A nanobody against a Nocardia RelE family toxin

The surface covered by the nanobody lay mainly on the strands of its target, a type II toxin-antitoxin system RelE family toxin from Nocardia. It mixed charged and aliphatic side chains and was bordered by loops and the beginning of a helix. All structures and outcomes here came from prediction, not measurement, and real binding may differ.

Target sequence: MKYRFEWDPAARRELRAIALADARRILLAITALGEDPYAPELDVRKLTGADELYRLLVGRFRVIYRVDNGILVILVVAVGWRRDIYRGL

Starting nanobody: EVQLVESGGGLVQTGDSLRLSCAASGSVDIGYYVAWFRQAPGKQRELVARVIGGGSPEYADFAKVRFTISRDTAKQTVYLQMSSLRPEDTAVYYCAVYQGIRTYWGQGTQVTVSS

A model of the two together, with the target as the first chain:
Amino acid sequence: MKYRFEWDPAARRELRAIALADARRILLAITALGEDPYAPELDVRKLTGADELYRLLVGRFRVIYRVDNGILVILVVAVGWRRDIYRGL
Amino acid sequence: EVQLVESGGGLVQTGDSLRLSCAASGSVDIGYYVAWFRQAPGKQRELVARVIGGGSPEYADFAKVRFTISRDTAKQTVYLQMSSLRPEDTAVYYCAVYQGIRTYWGQGTQVTVSS
């Protein structure tokens, strides 16, 4: 695994509040970031410019993270329901 | 209002030591992800040191032996102890705090190291 993971305390609390089956799916999807956070098969989008802030979609959930290429760390900063899932209906 | 204020910079000679301070005010929490960066004239801003959570401090190669990051959560202050300073350490030094999706930056403190 090329990158190691760190979790902002808020993101840890958010993950714990999610049902176990969904949390497992989210964790499996996040593991793929560790191999290559830029892989084209990942549903990833950059949210801001130089801040290295990204969003990964996992079903109806959204994972927000930072990539630090200097020390090869992915920092998960938020996990929650994808608001856009319901807005598009 | 959130503010980070660096201090402790100045003009020193090669071989000297300095301790930089970064005072946090407002709702900024220095207890999780703090870092020091520097920017020399004509160069890009570069990482010096960081601490994430309860993990060990991480340093850029040029800082590993000579610099130490620490923090005092009671005083809401982050420190950078610099020793064996060299002219190539001349830069503006910035502290940063990453809190959720927000990044807080100070305005910087100048360190100048003469031969």
């Amino acid at each position: 695994m090329k990158y190691r993971f760190e979790w902002d305390p808020a993101a840890r609390r958010e993950l714990r509040a999610i049902a176990l089956a969904d949390a497992r799916r989210i964790l499996l999807a996040i593991t793929a970031l560790g191999e290559d956070p830029y892989a084209p098969e990942l549903d990833v989008r950059k949210l801001t410019g130089a801040d290295e802030l990204y969003r990964l979609l996992v079903g109806r959930f959204r994972v927000i993270y930072r990539v630090d290429n200097g020390i090869l760390v992915i920092l998960v900063v938020a996990v929650g329901w994808r608001r856009d899932i319901y807005r598009g209906l | 209002e959130v503010q980070l204020v660096e201090s402790g910079g100045g003009l020193v000679q090669t071989g000297d030591s300095l301790r930089l301070s970064c005072a946090a005010s407002g709702s900024v929490d220095i207890g999780y992800y703090v870092a020091w960066f520097r920017q020399a004239p004509g160069k890009q801003r570069e990482l010096v040191a960081r601490v994430i959570g309860g993990g060990s401090p991480e340093y850029a190669d040029f800082a590993k032996v000579r610099f130490t990051i620490s923090r005092d959560t009671a005083k809401q202050t982050v420190y950078l102890q610099m020793s064996s300073l060299r002219p190539e350490d001349t830069a503006v030094y910035y502290c940063a705090v990453y809190q959720g999706i927000r990044t807080y930056w100070g305005q910087g403190t100048q360190v100048t190291v003469s031969s």

Numbering ran sequentially along each chain, without an antibody scheme. In the starting model, CDR1 residues Y32 and Y33 rested against target L75. In CDR2, R50 and E58 formed salt bridges with target D68 and R4, respectively, while the CDR3 backbone hydrogen-bonded to target D8 and R66. Each candidate carried substitutions in the nanobody and was compared with the parent, the best design up to that point.

The first candidate was I52N, in CDR2, and the predicted verdict was neutral. Isoleucine had lain against target E6, and asparagine hydrogen-bonded to it instead. Nanobody R50 also moved its salt bridge from target D68 to E6, coming close to the like-charged target R4. The new polar contacts may have been offset by this rearrangement, and the parent was kept.

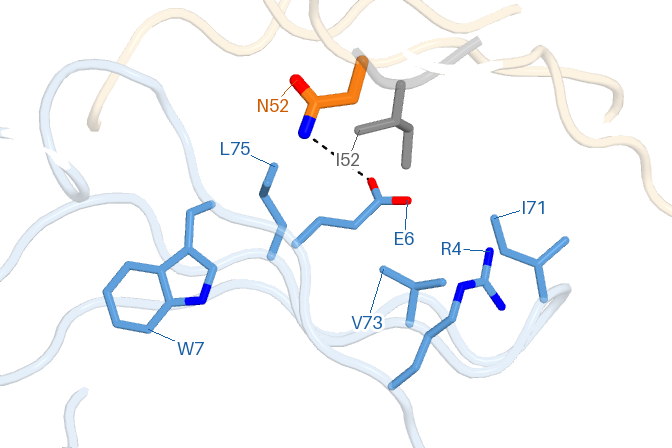
I52N near target R4, E6 and I71, with the old side chain in gray, the new one in orange and target residues in blue. In every panel, a dashed line is a polar contact in that particular model; a bond that most other predictions lack is treated as absent in the text.

Predicted binding deteriorated after Y98F+G100F, both in CDR3. Y98 had leaned on target R66, and the G100 backbone had hydrogen-bonded to target D8. The candidate could not be placed reliably on the target, so the effects of removing a hydroxyl and adding a ring could not be separated.

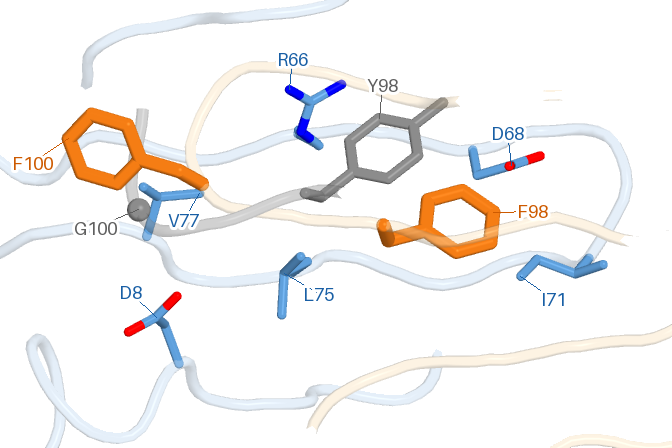
Y98F+G100F with target D8, R66 and L75.

Following R50M, the nanobody was expected to bind less tightly. This CDR2 arginine had paired with target D68 and touched target I71. Methionine offered a long chain but no charge, and the binding geometry became uncertain, suggesting that a cation mattered here.

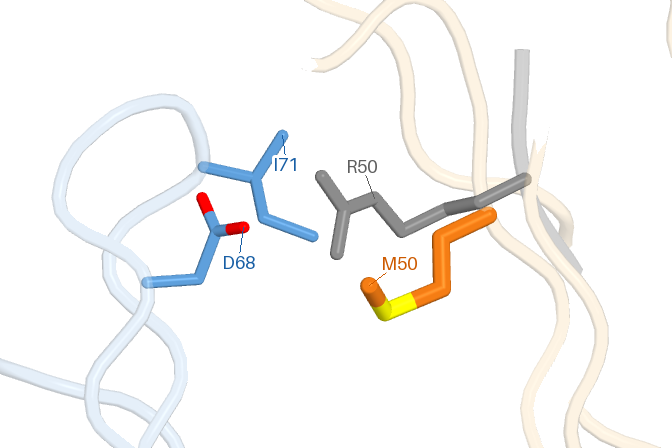
R50M beside target D68 and I71.

I101F, in CDR3, was a predicted loss. The isoleucine backbone had hydrogen-bonded to target R66, whereas phenylalanine yielded no dependable model of the complex. A rigid ring may have fitted poorly where a smaller aliphatic group had sat.

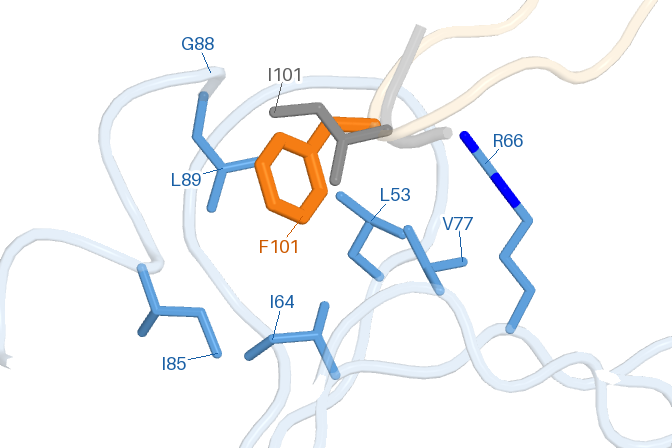
I101F among target L53, I64, R66 and L89.

Computed binding improved greatly after Y32I+G100R. In CDR1, isoleucine kept the tyrosine's contacts with target D8, P9 and L75, but gave up the contact with target W7 and the hydrogen bonds to the target backbone. In CDR3, arginine retained the glycine's backbone bond to target D8 and added one to target R66. It also lay along target D8, A10 and L89, formed a salt bridge with target E14 and hydrogen-bonded to the backbone of target V77. Arginine suited such a site chemically, having a nonpolar stem and a charged, hydrogen-donating tip.

Elsewhere, nanobody Y33 gained a hydrogen bond to target D68, and I52 reached target I71 and V73, while T103 lost its bond to target R66. The gain belonged to the two substitutions jointly, and this candidate became the parent.

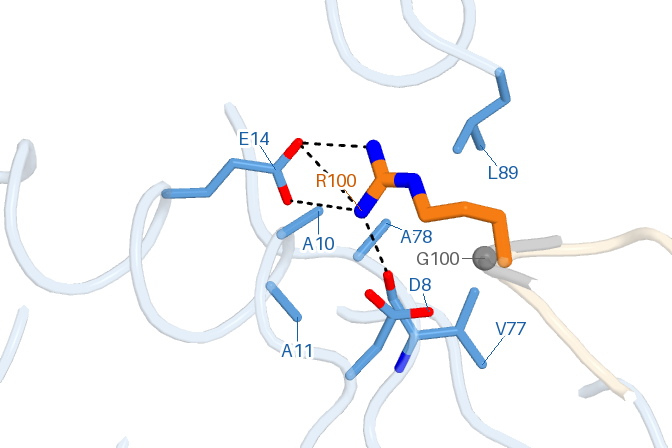
G100R with target D8, A10, E14, V77 and L89.

Following I32Y+R102Q, weaker binding was predicted. The restored tyrosine regained its contact and backbone bond with target W7, and position 102 in CDR3 kept its backbone bond to target R66. However, the recently acquired contacts of nanobody Y33 and I52 disappeared. Tyrosine may have held the neighboring loops in a less favorable position, although the lost charge at 102 could also have contributed.

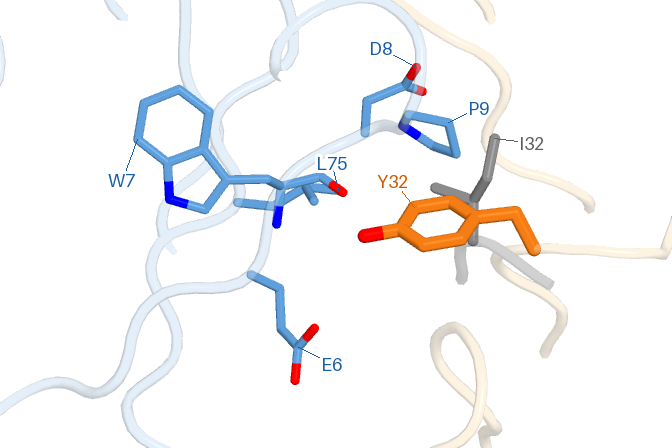
I32Y beside target W7, D8, P9 and L75.

The predicted verdict on R100M was a large loss. Methionine could imitate the stem of arginine, but could neither pair with target E14 nor donate a hydrogen bond to the backbone of target V77. No reliable placement emerged, which pointed to the importance of the charged tip.

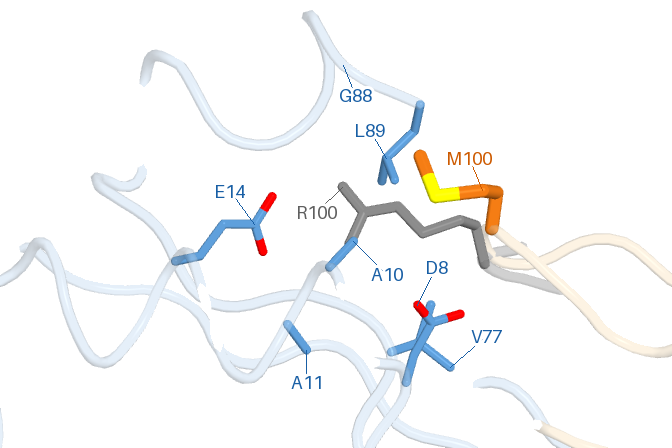
R100M, laid onto the parent's pose, near target D8, E14 and V77.

Modelled binding deteriorated sharply after T103W, in CDR3. Both threonine and tryptophan only grazed target R66, but the backbone bonds from nanobody R100 and I101 to that residue vanished. Y33 lost contact with target L75, which Y98 now touched, and E58 approached the like-charged target D68. The bulky ring probably acted indirectly, by displacing the loop.

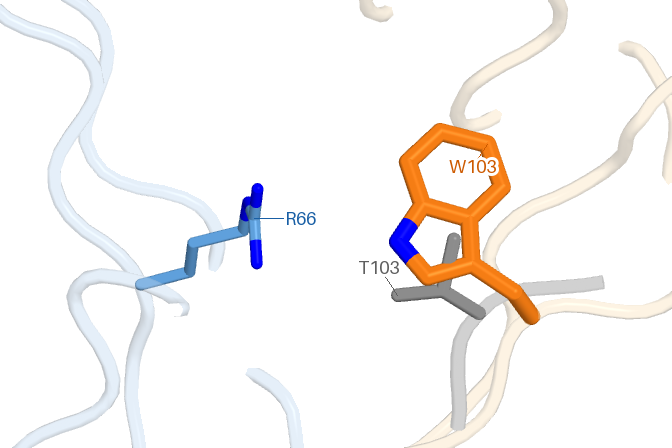
T103W next to target R66.

Following Q99R, the nanobody was expected to hold the target less tightly. This CDR3 glutamine had only brushed target D8, and arginine made no persistent contact despite the nearby acid. Nanobody R100 lost its backbone bond to target D8, and E58 again neared target D68. Glutamine may therefore have served mainly to support the loop's shape. The parent was unchanged.

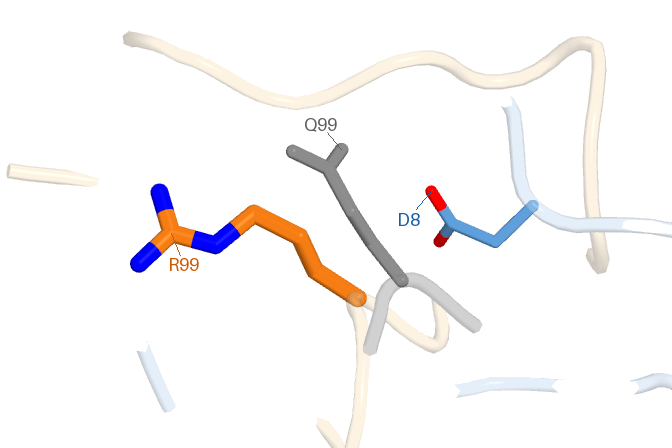
Q99R near target D8.

I52L+I101E was a large predicted loss. In the parent, I52 had contacted target E6, I71 and V73, while I101 had nestled against target L53 and L89. The candidate had no trustworthy placement. A carboxylate among leucines was a plausible cause, but the altered branching at 52 could not be excluded.

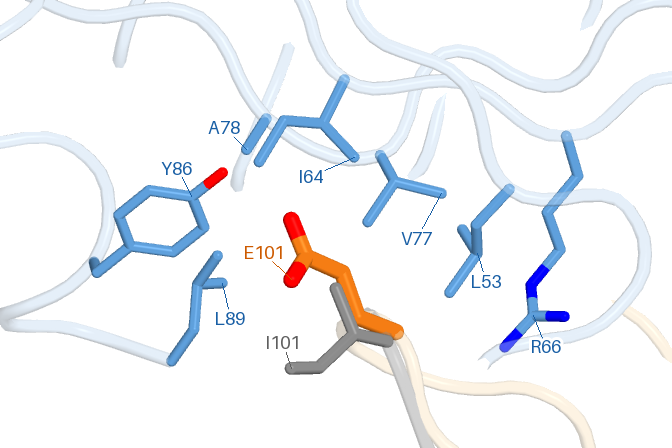
I101E, laid onto the parent's pose, among target L53, I64, R66 and L89.

Predicted binding fell steeply after R100W. Tryptophan supplied a broad surface but no charge for target E14, and it could hardly reproduce arginine's reach to the backbone of target V77. The position of the nanobody was again uncertain. As with methionine, hydrophobic bulk appeared to be no replacement for arginine.

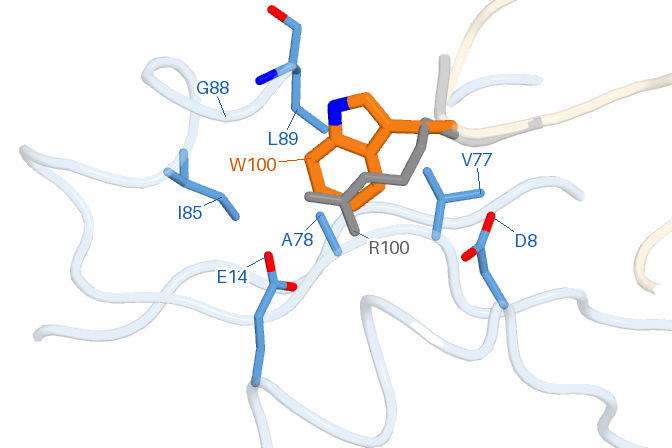
R100W, laid onto the parent's pose, near target D8, E14, V77 and L89.

Following I101L, the expected affinity matched that of the parent, which was retained. Leucine stayed against target L53, exchanged target L89 for I64 and lacked the backbone bond to target R66. This hydrophobic patch seemed to accept either aliphatic isomer, in contrast to the aromatic ring tried earlier.

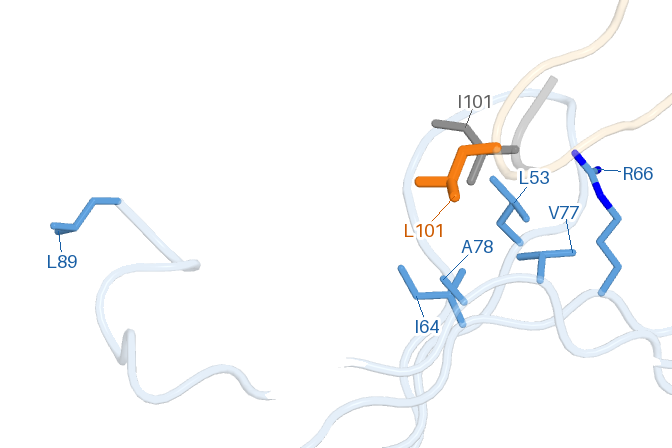
I101L among target L53, I64 and L89.

The predicted verdict on E58A, in CDR2, was a gain. In the parent, the glutamate no longer showed its original salt bridge to target R4 and merely rested on target I71. Alanine kept that contact, while nanobody Y33 lost its hydrogen bond to target D68. The contacts did not explain the gain directly, though removing an unpaired acid that could stray toward target D68 may have helped. E58A was carried forward.

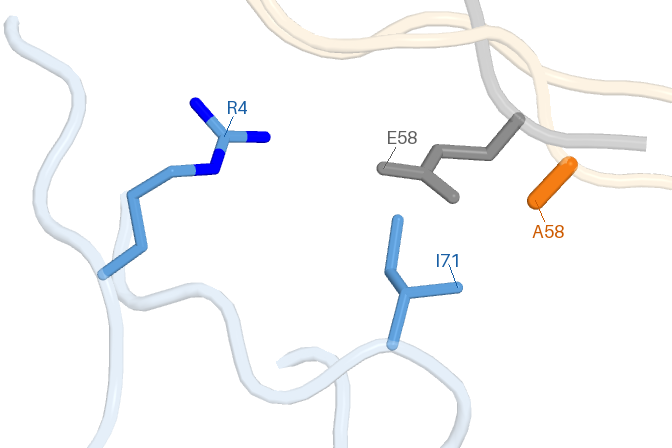
E58A with target R4 and I71.

Computed binding remained comparable after G55S, in CDR2. Glycine had skimmed target R4 and E6, and serine extended this faint contact to target I71 and V73 without forming a hydrogen bond. The position seemed to have room for a small side chain but little use for it, and glycine stayed.

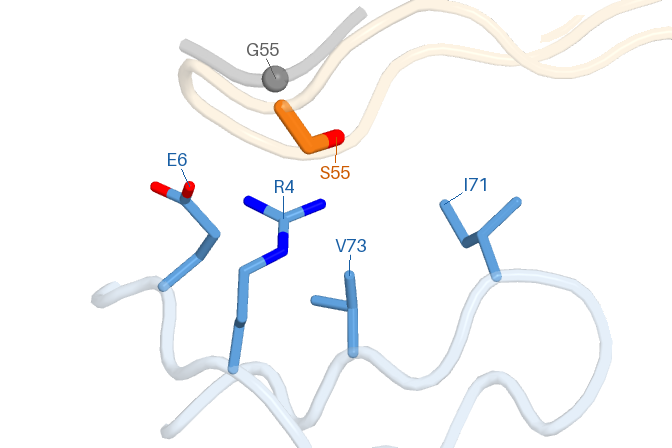
G55S near target R4, E6, I71 and V73.

Following R50K, tighter binding was predicted. Lysine preserved the salt bridge with target D68 and added a contact with target I71 that arginine lacked in this parent, although nanobody I101 lost its backbone bond to target R66. Taken with R50M, this suggested that the site favored a positive charge and accommodated the slimmer cation better. This candidate became the parent.

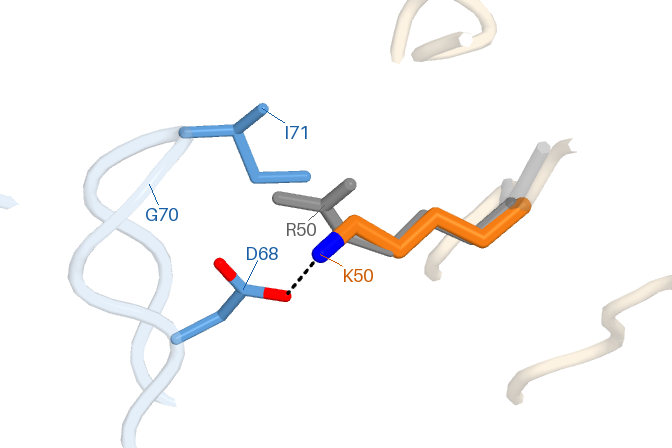
R50K beside target D68 and I71.

Q99S was a predicted loss. Serine gave up the glutamine's light contact with target D8, and nanobody R100 lost both its backbone bond and its packing there, while I101 gained contact with target I64. A shorter and a longer replacement had now disturbed the same bond, supporting a role for Q99 in positioning its neighbor.

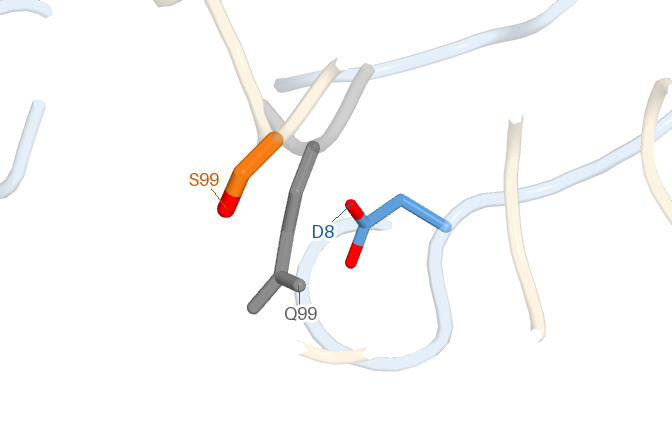
Q99S near target D8.

The best design overall carried Y32I+R50K+E58A+G100R. Its interface was modelled with confidence, and its predicted binding was far better than that of the starting nanobody.

Final nanobody: EVQLVESGGGLVQTGDSLRLSCAASGSVDIGIYVAWFRQAPGKQRELVAKVIGGGSPAYADFAKVRFTISRDTAKQTVYLQMSSLRPEDTAVYYCAVYQRIRTYWGQGTQVTVSS

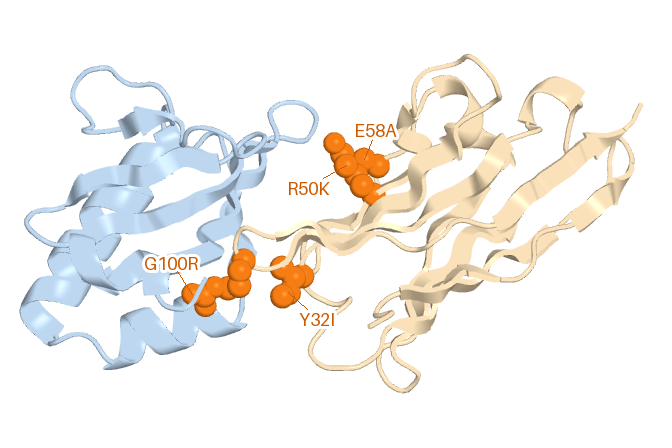
The final complex, with the target in pale blue, the nanobody in pale orange and side chains that differ from the start as orange spheres.

The predictions favored an interface centered on arginine at nanobody position 100, with its backbone bonded to target D8 and R66 and its tip reaching target E14 and the backbone of target V77. Beside it, they favored isoleucine or leucine at 101, against the patch around target L53. At position 50 they preferred a cation for target D68, and lysine over arginine. The rest of the modelled interface came from I32 against target D8, P9 and L75, Y33 and Y98 against target R66, I52 across target E6, D68, I71, V73 and L75, and a backbone bond from G54 to target E6.

Away from the closest contacts, the predictions favored alanine over glutamate at nanobody position 58, and keeping Q99 and T103. They disfavored uncharged replacements at 50 and 100, an aromatic ring or probably an acid at 101, and tryptophan at 103.